How does a binder grip a surface where greasy side chains lie beside charged ones? It has to cover the hydrocarbon without stranding a charge away from water or a partner. Our target, a Death-on-curing family protein from Caldicellulosiruptor, poses this problem on a largely helical face, and our binder is a nanobody. All structures and outcomes here come from model predictions, not from experiments.

Target sequence: MIMLSIEDVLLIAKKLIERFGGTFGIRNKGLLESSLNNAFQTFDGEELYKTDVEKIAVISYSIIRNHPMIDGNKRLGISVLLILCKLNNIILEYTREEAVDLAVRIAEGSIDIEDVVEWIKKHEKK

Starting nanobody: EVQLLESGGGEVQPGGSLRLSCAASGFTFSNYIMSWYRQAPGKQREWVSEITPGGRTKYAESVKGRFTISRDNAKNTLYLQMSSLRAEDTAVYYCAKSFSFGWIPGALHWGQGTLVTVKP

Modelled complex:
């Protein structure tokens, strides 16, 4: 899986703040690091999240739920999801409103990682 | 530490061709989306084309069929082959380590640019 570095994620976050407002800053660097790394964790010697879609979903979900940045965590999480899909040849069709709705639902706690996986699959162009 | 160095700009006649190059360093070139942007005098910088790590390409409508983006991952080099050039293609052309869609700002890093001038 092609992955973004933490430096790239921070630059994306900064660009999003410049465009949409808020304060650029890291609230908790450890939470940002874990949000990116949790997708690759293992249990009993096997990866917990086996597909690229599952890994991408975990990363986006974790950024939004862990709230590692001062501002813009929802926008960052959904933006990272969309970028990682594009880097890994997962072609999505969606509206801005659908993407914003997904990020809001993650932040509210009304959906889980499996729902994010299904959202990606539903919007994947065949 | 990311460095992007464009070259190949110059003066051409309408209908002419140029090939731009961008030498990249300071990152794993093969893992990133690479783009060309341009900025005409007095105008905002605009997206021209992109190429993914897998080689998929996209173009602005204004350049489709005339410009071809390509990359050589072994040489860490991005290219733009421009043909059938028109006066409206006059601009400074920028190489970018970037991702362009929707609400996401276009470039993570920019080069310094190379000037393309199409003269009557």
């Amino acid at each position: 899986m092609i992955m973004l570095s933490i430096e790239d994620v921070l630059l994306i976050a900064k660009k999003l703040i410049e465009r949409f407002g808020g304060t650029f800053g890291i609230r908790n660097k450890g939470l940002l690091e874990s949000s990116l790394n949790n997708a690759f964790q293992t249990f009993d010697g096997e990866e917990l999240y086996k597909t690229d879609v599952e890994k991408i979903a975990v990363i986006s979900y974790s950024i939004i739920r862990n709230h590692p940045m001062i501002d813009g965590n929802k926008r960052l999480g959904i933006s990272v999801l969309l970028i990682l899909c594009k880097l890994n040849n997962i072609i999505l069709e969606y509206t801005r409103e659908e993407a914003v709705d997904l990020a809001v639902r993650i932040a509210e706690g009304s959906i889980d990682i499996e729902d994010v996986v299904e959202w990606i699959k539903k919007h994947e162009k065949k | 530490e990311v460095q992007l160095l464009e070259s190949g700009g110059g003066e051409v006649q309408p209908g002419g061709s140029l090939r731009l190059s961008c030498a990249a360093s300071g990152f794993t070139f093969s893992n990133y989306i690479m783009s060309w942007y341009r900025q005409a005098p007095g105008k905002q910088r605009e997206w021209v084309s992109e190429i993914t790590p897998g080689g998929r390409t996209k173009y602005a409508e204004s350049v489709k069929g005339r410009f071809t983006i390509s990359r050589d991952n072994a040489k860490n080099t991005l290219y733009l082959q421009m043909s059938s050039l028109r006066a409206e293609d006059t601009a400074v052309y920028y190489c970018a380590k970037s991702f362009s869609f929707g609400w996401i700002p276009g470039a993570l890093h920019w080069g310094q640019g190379t000037l393309v001038t199409v003269k009557p």

Numbering runs sequentially along each chain, without an antibody scheme. Each mutant is built from, and compared with, the best design so far, called the template.

## Mutant 1: Ile33Leu

Ile33, in the binder's CDR1 loop, rests against target Lys86 and Leu87. In the prediction, Ile33Leu appears inconsequential for binding. Leucine only grazes those two residues, so this design seems to tolerate a looser fit here. The starting design remains the template.

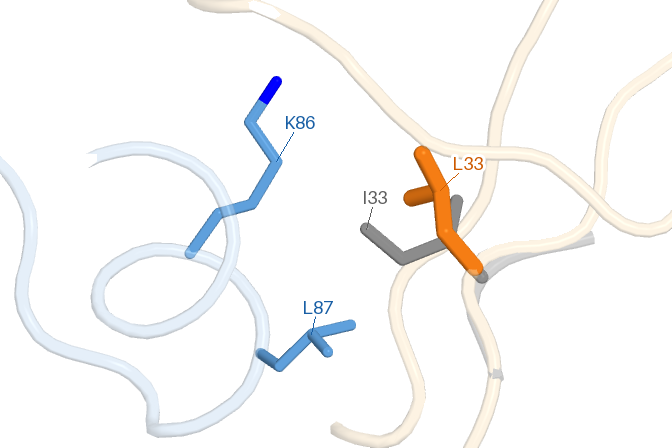
Ile33Leu, with the old side chain in gray, the new one in orange, and target Lys86 and Leu87 in blue. Here and below, any dashes link polar atoms that lie close in one sampled model; only those that persist from model to model count as bonds in the text.

## Mutant 2: Leu108Phe

Leu108, in CDR3, lies against target Leu11. If the binder is edited by Leu108Phe, it is predicted to bind more strongly. The ring meets target Asp8 and Ile12, and its broader face probably covers this helix better. This mutant becomes the template.

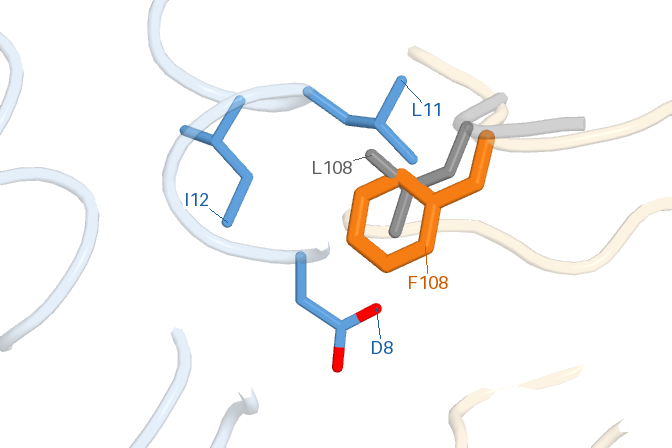
Leu108Phe beside target Asp8, Leu11 and Ile12.

## Mutant 3: Asn31Thr

Asn31, in CDR1, touches target Ile2. If the binder undergoes Asn31Thr, the complex is expected to form far less readily. No reliable bound arrangement emerges, so contacts cannot explain the loss. Threonine branches close to the backbone and may disturb the loop. Asn31 stays.

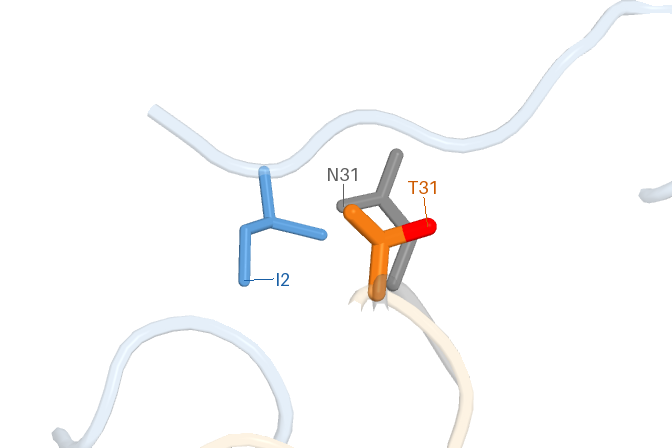
Asn31Thr laid onto the template's pose, near target Ile2.

## Mutant 4: Ile33Thr

Ile33Thr puts a smaller, hydroxyl-bearing side chain where CDR1 meets target Lys86 and Leu87. The predicted hold on the target is much looser, and the binder's placement becomes uncertain. Threonine may offer too little hydrocarbon for the target's leucine and the stem of its lysine. The template is unchanged.

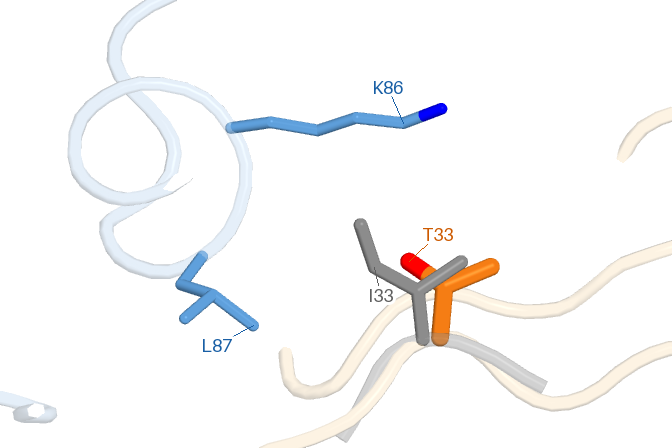
Ile33Thr with target Lys86 and Leu87.

## Mutant 5: Gly102Val

Gly102, in CDR3, just brushes target Tyr94. Gly102Val appears detrimental to modelled binding and is dropped. Valine does settle against Tyr94, so added contact need not mean improvement. The loop may need a backbone shape that glycine adopts more easily.

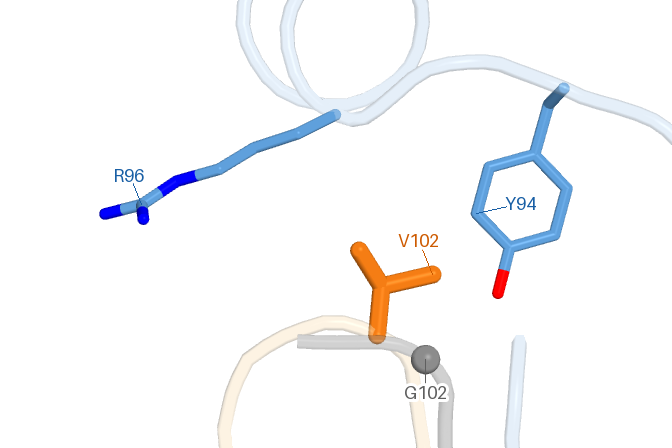
Gly102Val near target Tyr94 and Arg96.

## Mutant 6: Trp103Gln

Trp103, in CDR3, lies against target Leu82, Tyr94, Arg96 and Ala99, with a backbone hydrogen bond to Arg19. Edited by Trp103Gln, the binder is predicted to bind far less strongly. It has no dependable pose, plausibly because a flexible, polar amide cannot replace a broad ring on this patch. Tryptophan is retained.

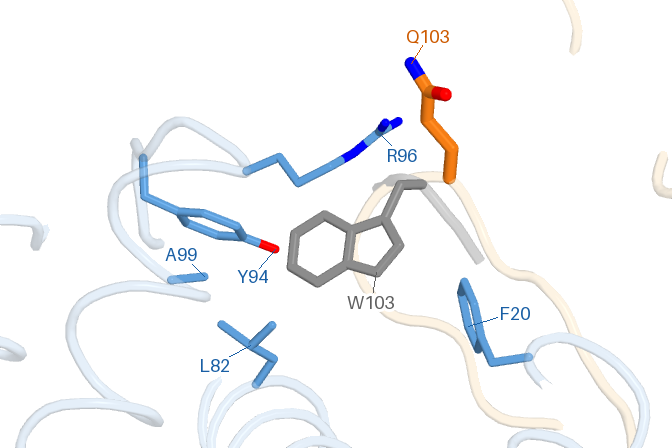
Trp103Gln among target Phe20, Leu82, Tyr94, Arg96 and Ala99.

## Mutant 7: Ile33Leu

Ile33Leu returns, now on the template carrying Phe108, where Ile33 still contacts target Lys86 and Leu87. This time the complex is computed to form far less readily, and the edit is discarded. There is no trustworthy geometry to show why. Tolerance of an edit apparently need not transfer between templates.

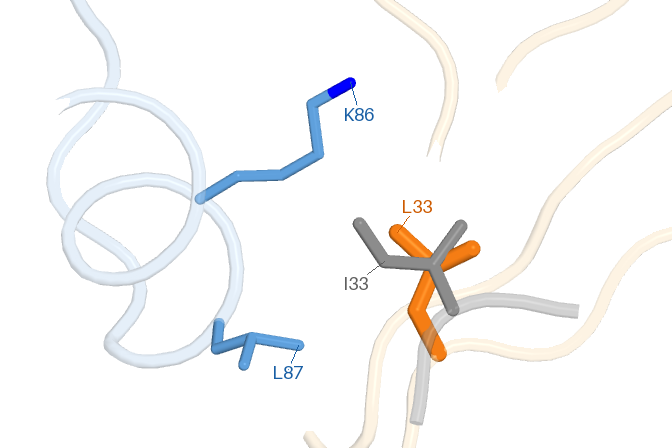
Ile33Leu next to target Lys86 and Leu87.

## Mutant 8: Ser30Met/Trp103Ala

Ser30Met/Trp103Ala alters a CDR1 serine with no lasting target contact, along with the tryptophan that meets target Leu82, Tyr94, Arg96 and Ala99. The modelled hold is much looser, with no clear bound position, and neither edit is kept. Mutant 6 makes ring loss the natural suspect, but the two effects cannot be separated.

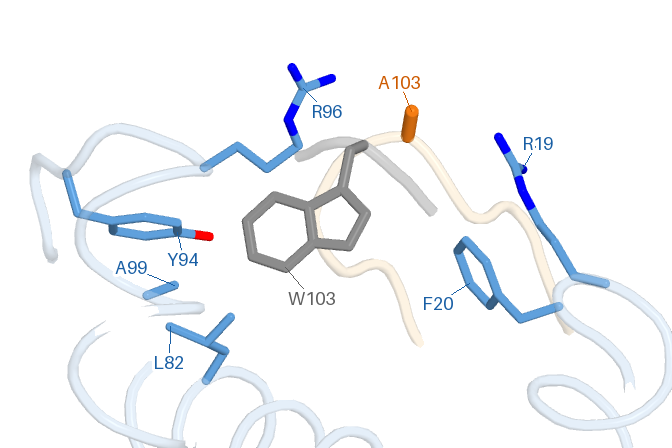
Trp103Ala with target Arg19, Phe20, Leu82, Tyr94, Arg96 and Ala99.

## Mutant 9: Ser100Tyr

Ser100, in CDR3, makes a backbone hydrogen bond to target Lys86. Ser100Tyr appears detrimental to predicted binding. The new contacts are uncertain, though a bulky ring could plausibly reshape this stretch of loop. Serine stays.

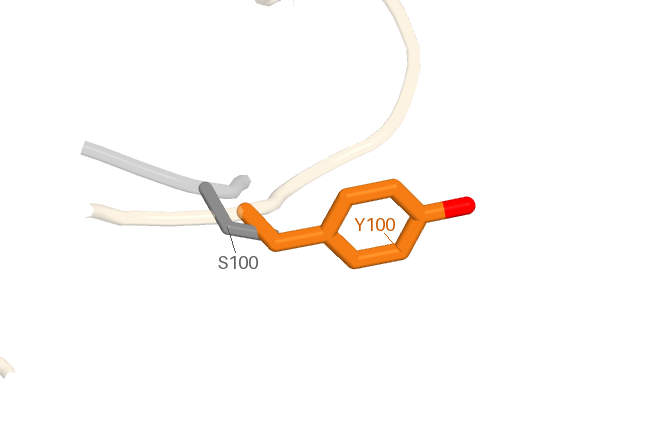
Ser100Tyr, with no target residue near enough to draw.

## Mutant 10: Trp103His/Phe108Leu

Both positions lie in CDR3: Trp103 covers the target patch around Tyr94, and Phe108 touches target Asp8 and Ile12. With Trp103His/Phe108Leu, the binder is expected to bind far less strongly. It cannot be placed reliably. Undoing the earlier gain at 108 and putting a smaller, more polar ring at 103 may both contribute. The template stands.

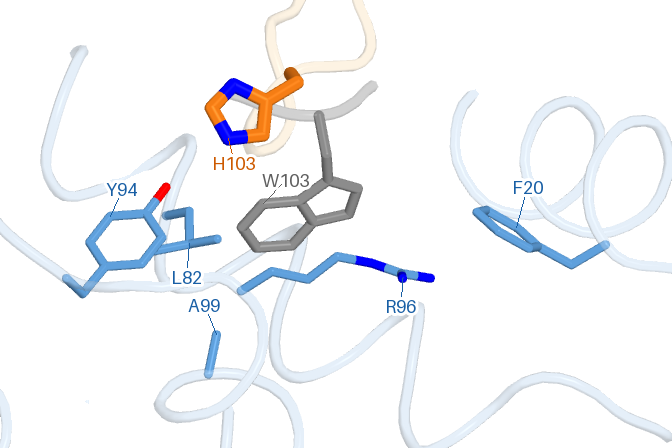
Trp103His among target Phe20, Leu82, Tyr94, Arg96 and Ala99.

## Mutant 11: Ile104Phe

Ile104, in CDR3, sits against target Leu16 and Phe20. If the binder undergoes Ile104Phe, the complex is predicted to form more readily. The ring now contacts target Lys15, Leu16 and Arg19. Lysine and arginine have hydrocarbon stems beneath their charges, and these probably give the ring a surface to lie on. Phe104 joins the template.

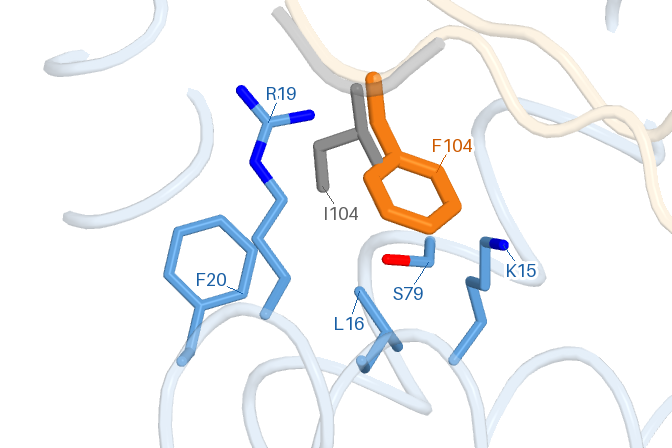
Ile104Phe with target Lys15, Leu16, Arg19, Phe20 and Ser79.

## Mutant 12: Phe108Glu

Phe108Glu replaces the CDR3 ring that now rests on target Ile12 and Lys15. The computed hold is much looser, with no settled pose. Although glutamate could in principle pair with Lys15, it likely sacrifices nonpolar packing and may be repelled by target Asp8. Phe108 remains.

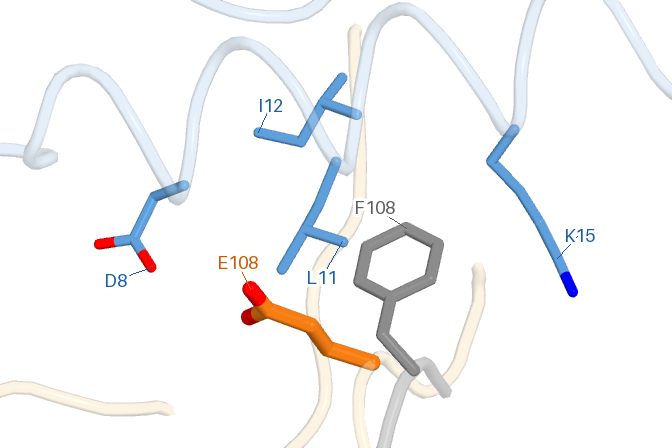
Phe108Glu laid onto the template's pose, beside target Asp8, Leu11, Ile12 and Lys15.

## Mutant 13: Trp103Phe

Binder Trp103 still contacts target Leu82, Tyr94, Arg96 and Ala99 and keeps its backbone hydrogen bond to Arg19. Trp103Phe appears inconsequential for predicted binding. Phenylalanine retains only the packing against Tyr94 and Arg96, which suggests that a hydrophobic ring matters more than tryptophan's full reach. With no gain, the template keeps Trp103.

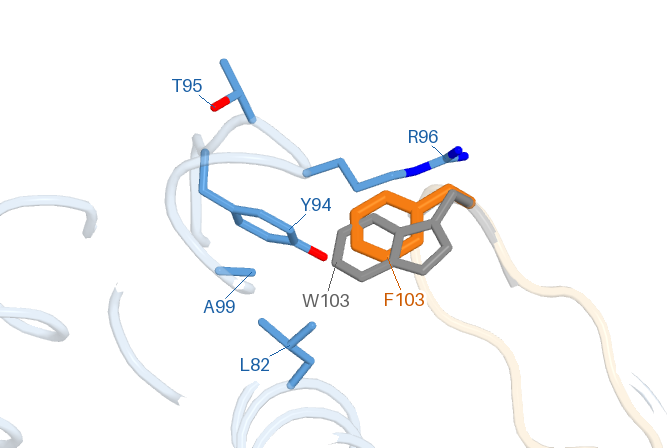
Trp103Phe near target Leu82, Tyr94, Thr95, Arg96 and Ala99.

## Mutant 14: Lys58Glu/Gly106Asp

Lys58, in CDR2, holds a positive charge close to that of target Lys86, while Gly106, in CDR3, has no consistent partner. Edited by Lys58Glu/Gly106Asp, the binder is predicted to bind more strongly.

Asp106 lies against target Lys15 and forms a salt bridge with it, whereas Glu58 only skims Lys86. Elsewhere, binder Gly102 gains a backbone hydrogen bond to target Tyr94, binder Ser100 loses its own to Lys86, and binder Phe104 trades target Lys15 for Phe20. Relieved repulsion and the new ion pair are both plausible causes, but neither is tested alone. Both edits enter the template.

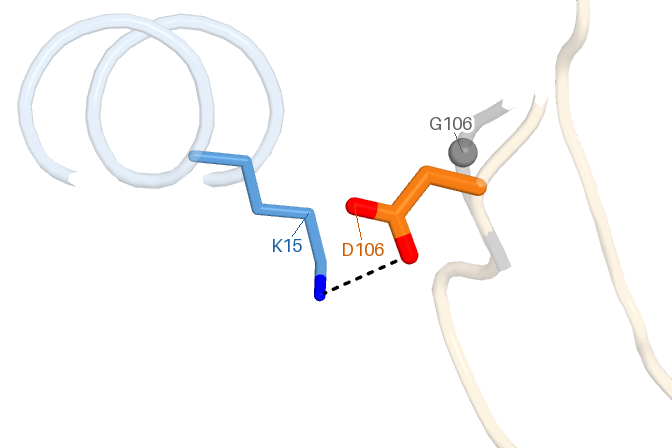
Gly106Asp beside target Lys15.

## Mutant 15: Gly54Arg

Gly54, in CDR2, makes no persistent contact with the target. After Gly54Arg, the complex is expected to form less readily. Arginine scarcely reaches target Ile2 and Asn88, yet CDR3 contacts shift. Binder Phe99 exchanges target Lys15 for Leu4 and Asp8, and binder Ser100 regains its backbone bond, while binder Phe104 and Phe108 lose target Phe20 and Asp8, respectively. The nanobody may be seated less well overall. Gly54 stays.

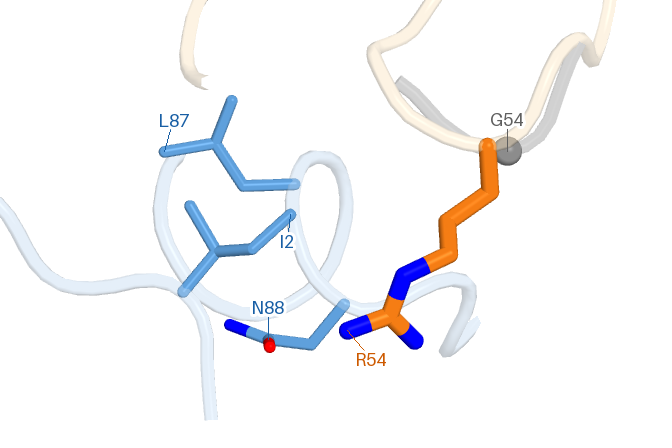
Gly54Arg near target Ile2, Leu87 and Asn88.

## Mutant 16: Pro105Arg

Pro105Arg replaces a CDR3 proline that has no regular target contact in this template. The predicted hold is much tighter, and the edit is kept. Arginine finds no lasting partner either, so contacts do not explain the gain. Releasing proline's backbone constraint might help its neighbours settle.

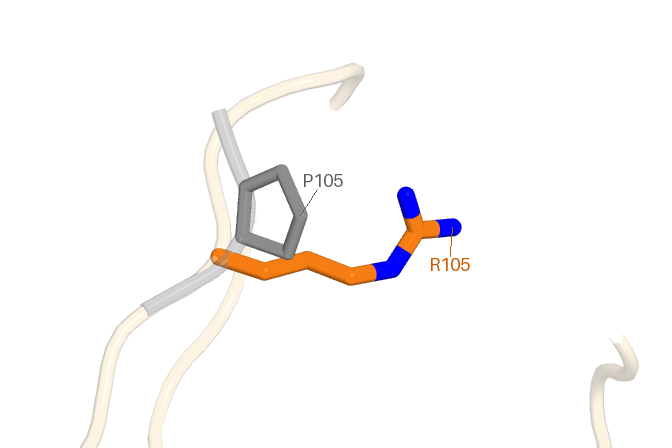
Pro105Arg, with no target residue close enough to show.

## The resulting design

Mutant 16 is the best design overall. It carries Lys58Glu/Ile104Phe/Pro105Arg/Gly106Asp/Leu108Phe and is predicted to bind far better than the starting nanobody, with a confidently modelled interface.

Final sequence: EVQLLESGGGEVQPGGSLRLSCAASGFTFSNYIMSWYRQAPGKQREWVSEITPGGRTEYAESVKGRFTISRDNAKNTLYLQMSSLRAEDTAVYYCAKSFSFGWFRDAFHWGQGTLVTVKP

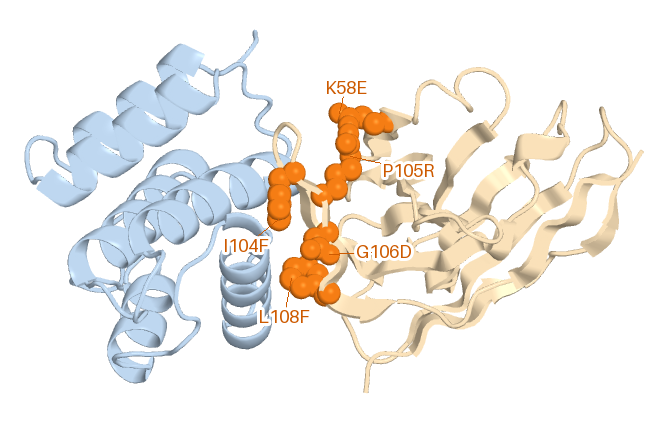
The final complex, with the target in pale blue, the binder in pale orange and the side chains that differ from the start as orange spheres.

## What this target wants

The predictions favor an aromatic CDR3 spread across the target's helices. Binder Phe99 and Phe101 share the surface around target Ile83, binder Phe104 covers Leu16, Arg19 and Phe20, and binder Phe108 covers Asp8, Leu11 and Ile12. At 104 and 108, phenylalanine does better than the original aliphatic residues. At 103, beside target Arg96, either tryptophan or phenylalanine serves.

Around these rings, the favored design pairs its charges: binder Lys97 with target Asp8, binder Glu50 with target Lys86, and binder Asp106 with target Lys15. Asp106 and Glu58 are supported only as a pair, and arginine is preferred to proline at 105 for reasons that remain unclear.

The predictions also favor keeping binder Asn31 against target Ile2, and binder Ile33 against Lys86 and Leu87, where even modest edits can cost heavily. They argue against trading the binder's rings at 103 or 108 for polar side chains, and against adding bulk at Gly54, Ser100 or Gly102, even where it creates a new contact.